User: The target is a response regulator transcription factor from Methylomicrobium lacus, possibly just one domain: MDNECIVFLVDDNEVIRDSLSLSLRLAGFTIETYASGPDFLNAYGEYRPGCLLIDLHMPRMNGLEVQQELNRRNIQMPIIFMTGYGTAQDATASLKAGAVDFLIKPISGSILYARIHDALSQVCPTHTVPARRLQRK

The starting design is a 77-residue minibinder: MSVAEKLEKELEEMLRKKFGGLPKDERVKKGKEWAIEVLRYLLPFILEQIDDEEEIKEVLRMAESFYLDKKVEKLFQ

This is the structural model for those sequences.
Amino acid sequence: MDNECIVFLVDDNEVIRDSLSLSLRLAGFTIETYASGPDFLNAYGEYRPGCLLIDLHMPRMNGLEVQQELNRRNIQMPIIFMTGYGTAQDATASLKAGAVDFLIKPISGSILYARIHDALSQVCPTHTVPARRLQRK
Amino acid sequence: MSVAEKLEKELEEMLRKKFGGLPKDERVKKGKEWAIEVLRYLLPFILEQIDDEEEIKEVLRMAESFYLDKKVEKLFQ
Repeated sequence: MDNECIVFLVDDNEVIRDSLSLSLRLAGFTIETYASGPDFLNAYGEYRPGCLLIDLHMPRMNGLEVQQELNRRNIQMPIIFMTGYGTAQDATASLKAGAVDFLIKPISGSILYARIHDALSQVCPTHTVPARRLQRK
Repeated sequence: MSVAEKLEKELEEMLRKKFGGLPKDERVKKGKEWAIEVLRYLLPFILEQIDDEEEIKEVLRMAESFYLDKKVEKLFQ
């Protein structure tokens, strides 16, 4: 079961955050949402297995700064950046710092679900594939 | 439960949670604005995952109910 593994969603846009969290919950992921990098970092505390799905461009603390803080804390979490606007330089910097993916919005749902599945599989041996299972039990 | 029914239930729960504490006029106005914007981003994700034509029609009919004033107004009445 993927109850133990969490998709942490950080995006300052309420509509995007609500839309993605709803989509991911319907696909069977367990998700926690945060409106800012500081809120996520303050709530995270000690290691909890999961992956970080984070918007690159946010006020006060952007996604790369969140990645840097996780690295400083020695937290080995797969990070997937999502952005509506990004440059090759942003992608290069994020991947050199250890991100597992950099996705430009709009992202197809099938691509996003597959990348989250791959990220969770790296850290959660009990994770199951949620693809076509919007509700199966 | 179909995809459309699950989606509708989740949207209704979120509407109640986010806007249920607001004054009556604001609940309906903000709830409709939110629902329309959320569906605008969400529908391409959901519809991409559905191969069955009948399921696609169900999701579109459900979404249409939010674009017309009736769904949100009924929820908060």

How does it sit on the target?

Expert: All structures and outcomes here are computed predictions, not measurements. The binder's second helix lies along the target helix spanning Glu14 to Leu26 and reaches target Ser108 to Tyr113. Its first helix covers target Leu22 and Leu26 and forms salt bridges with target Glu14, Asp18 and Arg25.

User: What does F45I+A63S do in the first trial?

Expert: Binder Phe45, in the second helix, rests against target Leu20, Ser23, Gly109 and Leu112; Ala63, in the third, has no stable contact. The pair is predicted to be helpful and is carried forward. Ile45 touches only target Gly109, while binder Ile46 gains target Leu26 and binder Asp51 pairs with target Arg133. A smaller residue at 45 may let its neighbours settle closer, though neither mutation is tested alone.

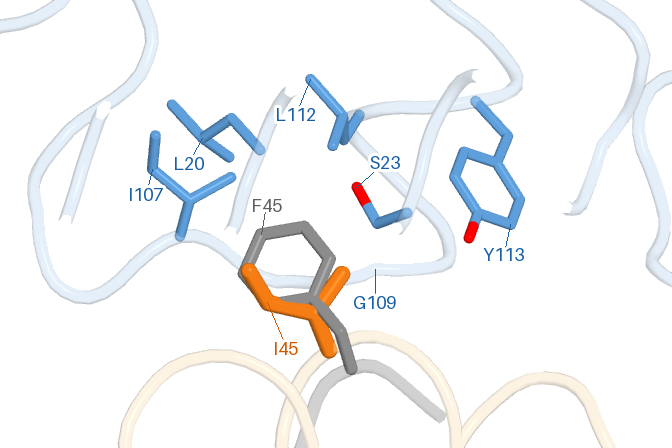
F45I near target Leu20, Ser23, Gly109 and Leu112, with the old side chain gray, the new one orange and target residues blue. These views use one predicted model apiece and draw its polar contacts as dashes; only those that persist from model to model count as bonds in the text.

User: And K18E+I46Y?

Expert: Binder Lys18 forms salt bridges with target Glu14 and Asp18, and binder Ile46 nestles among target Ser23, Leu26 and Leu134. The variant is far less likely to bind, by the model. It has no reliable placement; glutamate may be repelled by the acidic pair, and tyrosine may be too bulky.

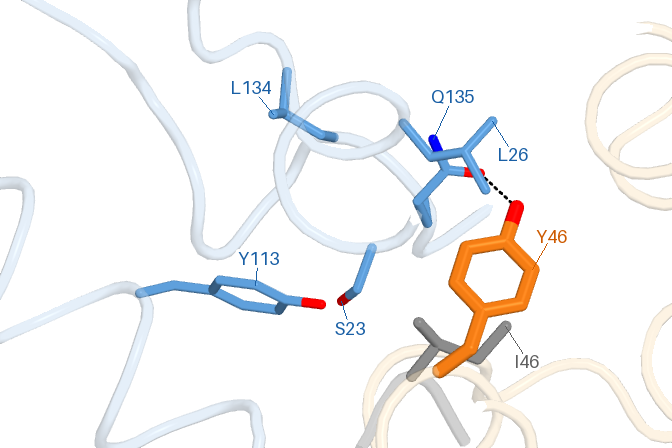
I46Y beside target Ser23, Leu26 and Leu134.

User: What about K6E+K29E+I36K?

Expert: Binder Lys6, in the first helix, hydrogen-bonds to the backbone of target Gln135; binder Lys29 and Ile36 make no lasting contact. The set is predicted to be harmless, but brings no gain and is dropped. Glu6 touches target Leu26 and forms a salt bridge with target Lys137, perhaps an even trade for the hydrogen bond.

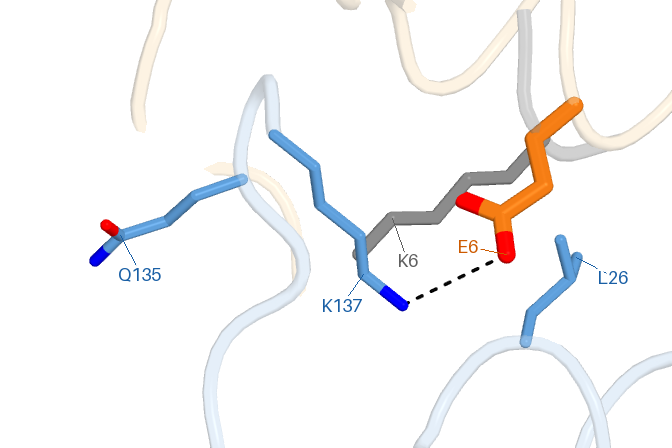
K6E with target Leu26, Gln135 and Lys137.

User: How does L11G+V38S fare?

Expert: Binder Leu11 grazes target Leu22, while binder Val38 presses against target Ser19 and hydrogen-bonds to it through the backbone. This comes out far behind in the prediction. Ser38 keeps the bond but loses the packing, and binder Leu7 leaves target Leu26. Glycine may also loosen the first helix.

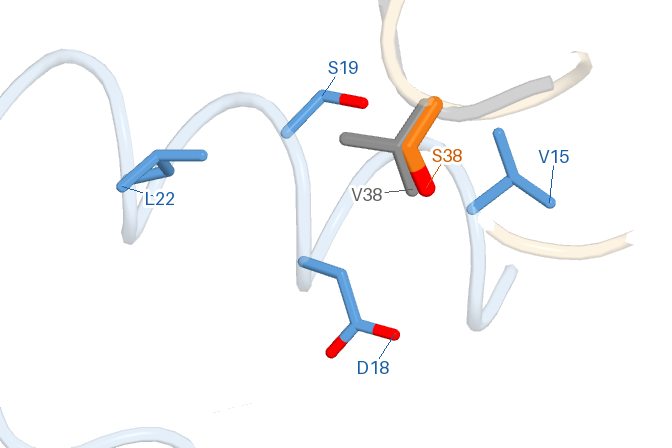
V38S near target Val15, Asp18, Ser19 and Leu22.

User: What happens with K6E+W34H+I36K?

Expert: Binder Trp34, in the second helix, touches and hydrogen-bonds to target Asp18; binder Lys6 bonds to target Gln135, and Ile36 has no steady partner. This is a better predicted binder and becomes the best design so far. His34 keeps the hydrogen bond and meets target Glu14 and Val15, while Glu6 again pairs with target Lys137. Since the other two mutations gave no gain alongside K29E, the compact histidine is the likeliest contributor.

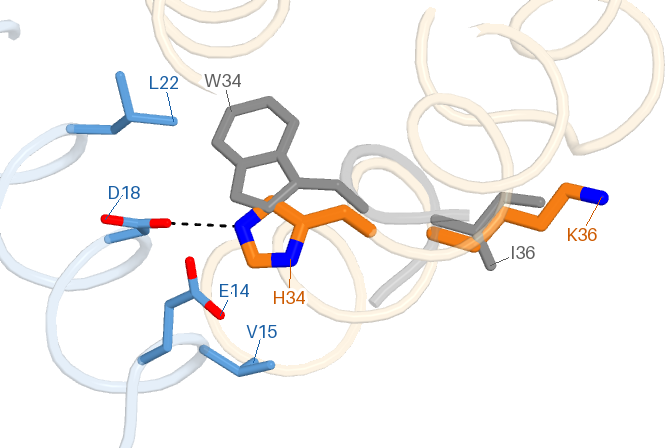
W34H+I36K, with target Glu14, Val15 and Asp18.

User: And L42K alone?

Expert: Binder Leu42 sits centrally, against target Ser19, Leu22 and Ser23. The mutation is predicted to be very harmful. No trustworthy complex emerges, probably because lysine would bury a charge in an uncharged patch.

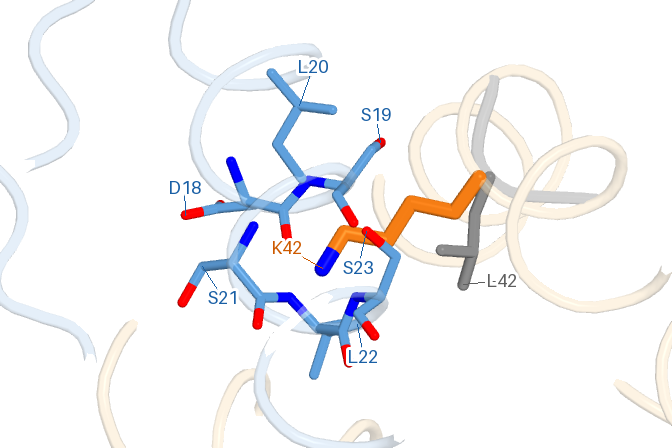
L42K laid onto the earlier design's pose, near target Ser19, Leu22 and Ser23.

User: What does E6K+E10Y change?

Expert: Binder Glu6 contacts target Leu26 and Lys137, and binder Glu10, a helical turn along, leans on target Arg25. The variant comes out level in the prediction and is not kept. Lys6 loses the salt bridge, but Tyr10 covers target Arg25 and Leu26, and binder Glu13 pairs with that arginine. Gains and losses may cancel.

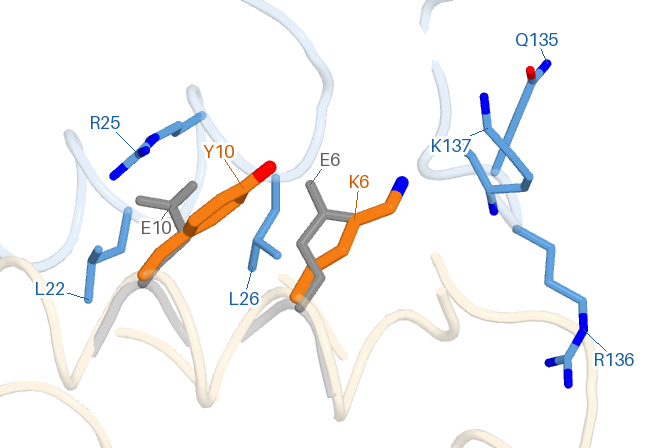
E6K+E10Y beside target Arg25, Leu26 and Lys137.

User: How about K18Y+E37L+I50L?

Expert: Binder Lys18 bridges target Glu14 and Asp18, binder Glu37 touches target Val15, and Ile50, in a binder loop, touches target Leu134. The result is a much poorer predicted binder. Both leucines retain the old contacts, whereas Tyr18 replaces the salt bridges with packing and a hydrogen bond to target Asp18. Losing the positive charge is a plausible cause, though it is not isolated.

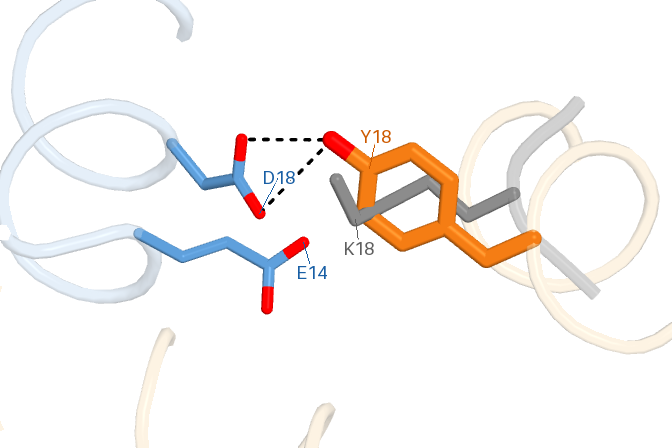
K18Y with target Glu14 and Asp18.

User: And E10R+K18Y+Q49A?

Expert: Binder Glu10 meets target Arg25, and Lys18 the target's acidic pair. Binder Gln49, ending the second helix, contacts target Gly109, Ser110, Tyr113 and Leu134. By the model, this variant is far less likely to bind. Its position is uncertain, so contacts cannot explain why; charge repulsion at 10, lost salt bridges at 18 and reduced packing at 49 could all contribute.

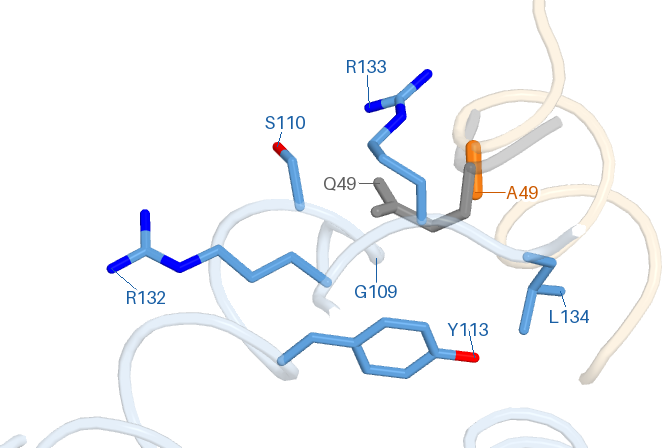
Q49A laid onto the earlier design's pose, near target Gly109, Ser110, Tyr113 and Leu134.

User: What comes of E6K+L15A+I45F?

Expert: Binder Glu6 pairs with target Lys137, binder Leu15 has no stable target contact, and binder Ile45 touches target Gly109. In the prediction, this comes out far behind the best design so far. Phe45 adds target Ser23 and Leu112, but Lys6 lacks the salt bridge and binder His34 loses target Glu14 and Val15. The ring may shift the helix, or Ala15 may weaken the binder's own packing.

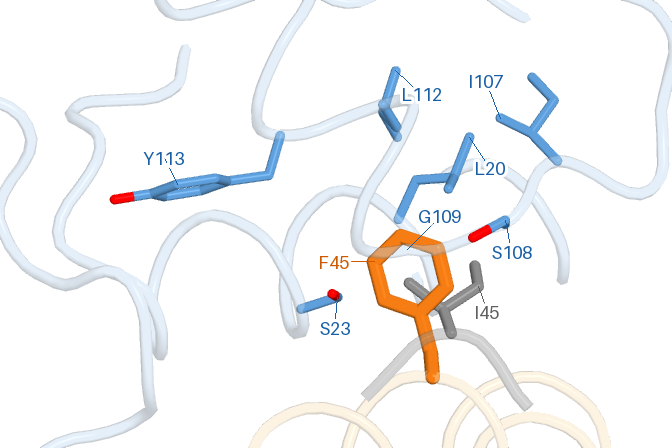
I45F among target Ser23, Gly109 and Leu112.

User: What about M14S+D51Q?

Expert: Binder Met14, in the first helix, lies over target Asp18 and Leu22; Asp51, in the binder's loop, pairs with target Arg133. The combination is predicted to be harmful. Ser14 only brushes target Asp18, and Gln51 touches target Gln135 instead of the arginine. Lost packing, lost charge pairing or both could be responsible.

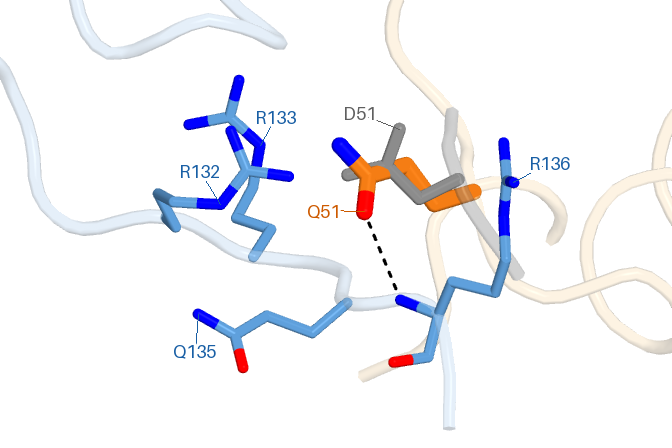
D51Q near target Arg133 and Gln135.

User: And I46F+I50Y?

Expert: Both binder isoleucines touch target Leu134, and Ile46 also meets target Ser23 and Leu26. This is a poorer predicted binder. Phe46 retains only target Leu26, Tyr50 stays on target Leu134, and the start of the binder loses contacts with target Gln135 and Lys137. The rings may displace the target's tail.

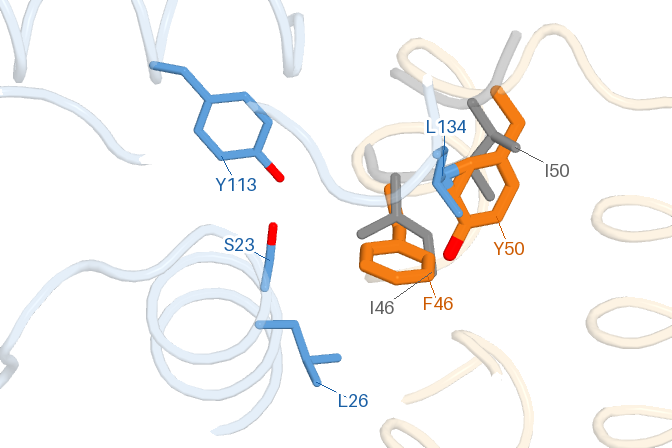
I46F+I50Y with target Ser23, Leu26 and Leu134.

User: What does L11R do?

Expert: Binder Leu11, in the first helix, makes only glancing contact with target Leu22. The mutation is predicted to be strongly harmful. Arg11 actually packs against that leucine, while binder His34 shifts from target Glu14 and Val15 toward Asp18. These changes hardly explain so large an effect. Considering the glycine variant too, Leu11 may support the binder's fold.

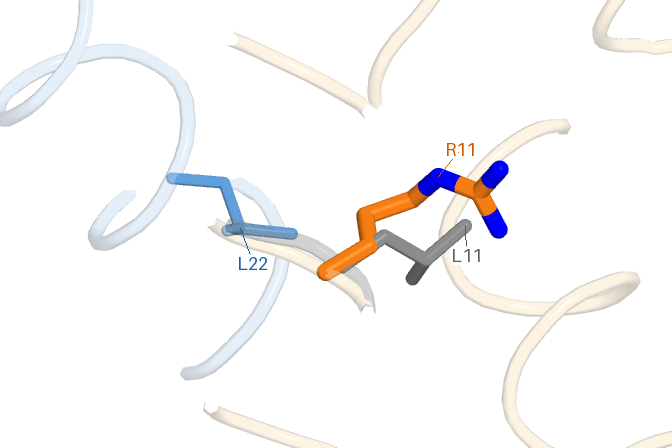
L11R beside target Leu22.

User: How does E6K+E10F compare?

Expert: Binder Glu6 touches target Leu26 and Lys137, and binder Glu10 touches target Arg25. The variant is about as likely to bind, by the model, and is set aside. Like tyrosine, Phe10 covers target Arg25 and Leu26 while binder Glu13 pairs with the arginine, possibly offsetting the salt bridge lost at 6.

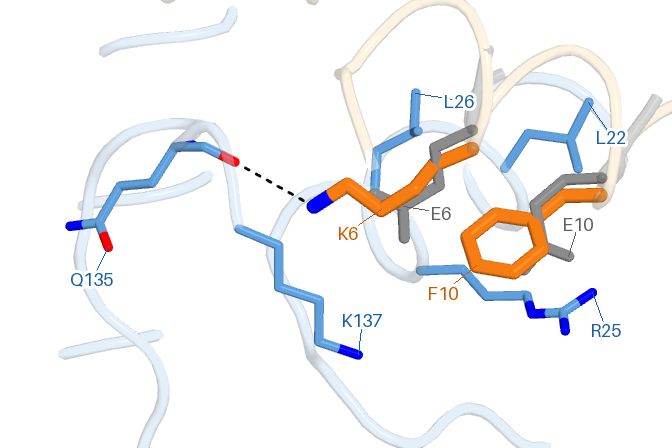
E6K+E10F near target Arg25, Leu26 and Lys137.

User: And E37K+Q49S?

Expert: Binder Glu37 rests on target Val15, and binder Gln49 spans target Gly109, Ser110, Tyr113 and Leu134. The pair is predicted to be harmless, without improving on the best design so far. Lys37 still touches the valine, suggesting charge matters little there. Ser49 packs only against target Leu134, but its backbone bonds to target Gln135, which may help hold the tail.

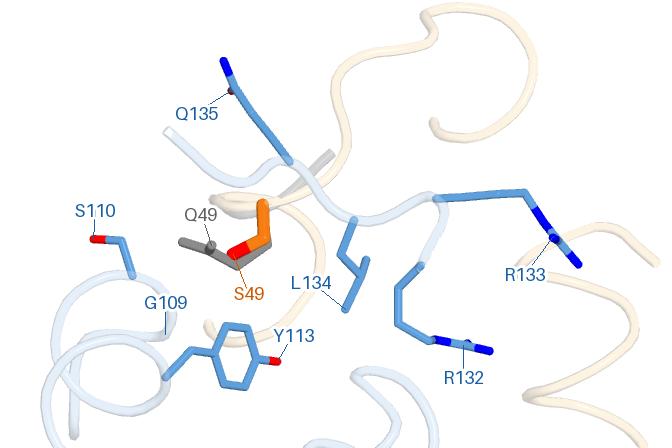
Q49S with target Tyr113, Leu134 and Gln135.

User: What about E58D?

Expert: Binder Glu58, in the third helix, just skims target Arg136. The mutation comes out even in the prediction and is not adopted. The shorter Asp58 has no lasting contact, suggesting that this light touch contributes little.

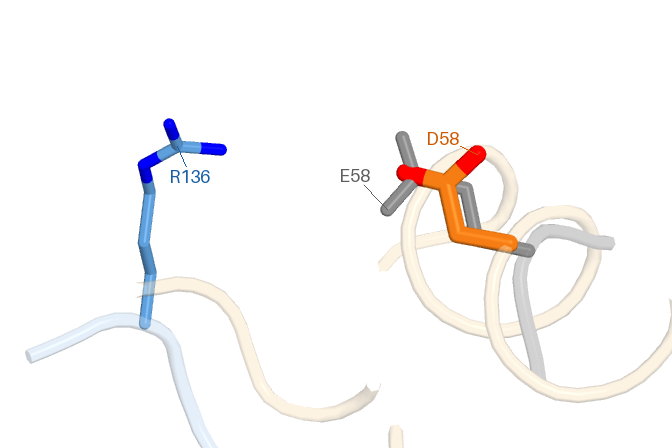
E58D and target Arg136.

User: What happens with Q49M?

Expert: Binder Gln49 lies against target Gly109, Ser110, Tyr113 and Leu134, sharing a backbone hydrogen bond with that leucine. The variant comes out ahead in the prediction and is kept. Met49 preserves those contacts and adds target Arg133, while binder Glu48 hydrogen-bonds to the side chain of target Ser110 instead of its backbone. Flexible, nonpolar methionine probably suits the target's tyrosine and leucine better than an amide does.

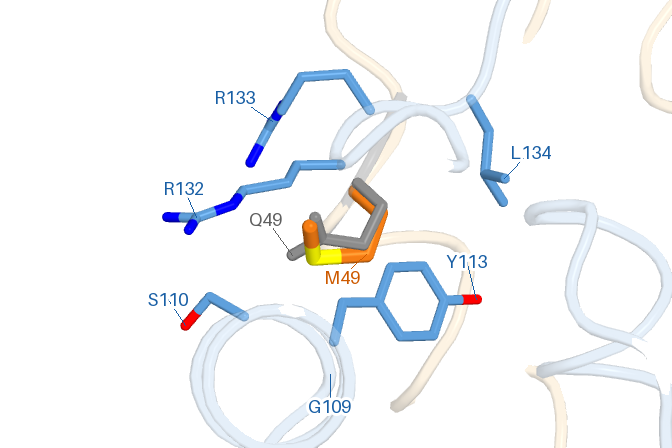
Q49M among target Ser110, Tyr113, Arg133 and Leu134.

User: Which design is best overall?

Expert: It carries K6E+W34H+I36K+F45I+Q49M+A63S and is a far better predicted binder than the start, with a confidently modelled interface: MSVAEELEKELEEMLRKKFGGLPKDERVKKGKEHAKEVLRYLLPIILEMIDDEEEIKEVLRMSESFYLDKKVEKLFQ

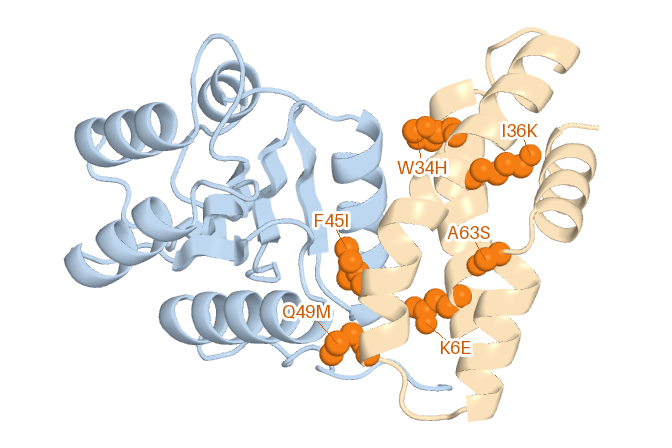
The whole final complex, with the target pale blue, the binder pale orange and side chains that differ from the start as orange spheres.

User: What does this target want from a binder?

Expert: The predictions favor a nonpolar centre, with binder Met14, Val38, Leu42 and Ile46 covering target Ser19, Leu22, Ser23 and Leu26. Facing the target's acidic Glu14 and Asp18, they favor a positive residue at binder position 18 and a compact hydrogen-bonding histidine at 34. Toward target Tyr113 and the tail, they favor methionine at binder position 49, aliphatic residues at 45 and 50, and an acid at 51 facing target Arg133. Binder positions 6, 10, 37 and 58 appear more tolerant.

The clearest things to avoid are positive charges replacing binder Leu11 or Leu42. Combined mutations also argue, less directly, against replacing binder Lys18, shrinking 11, 14 or 38, and putting aromatic rings at 45, 46 or 50.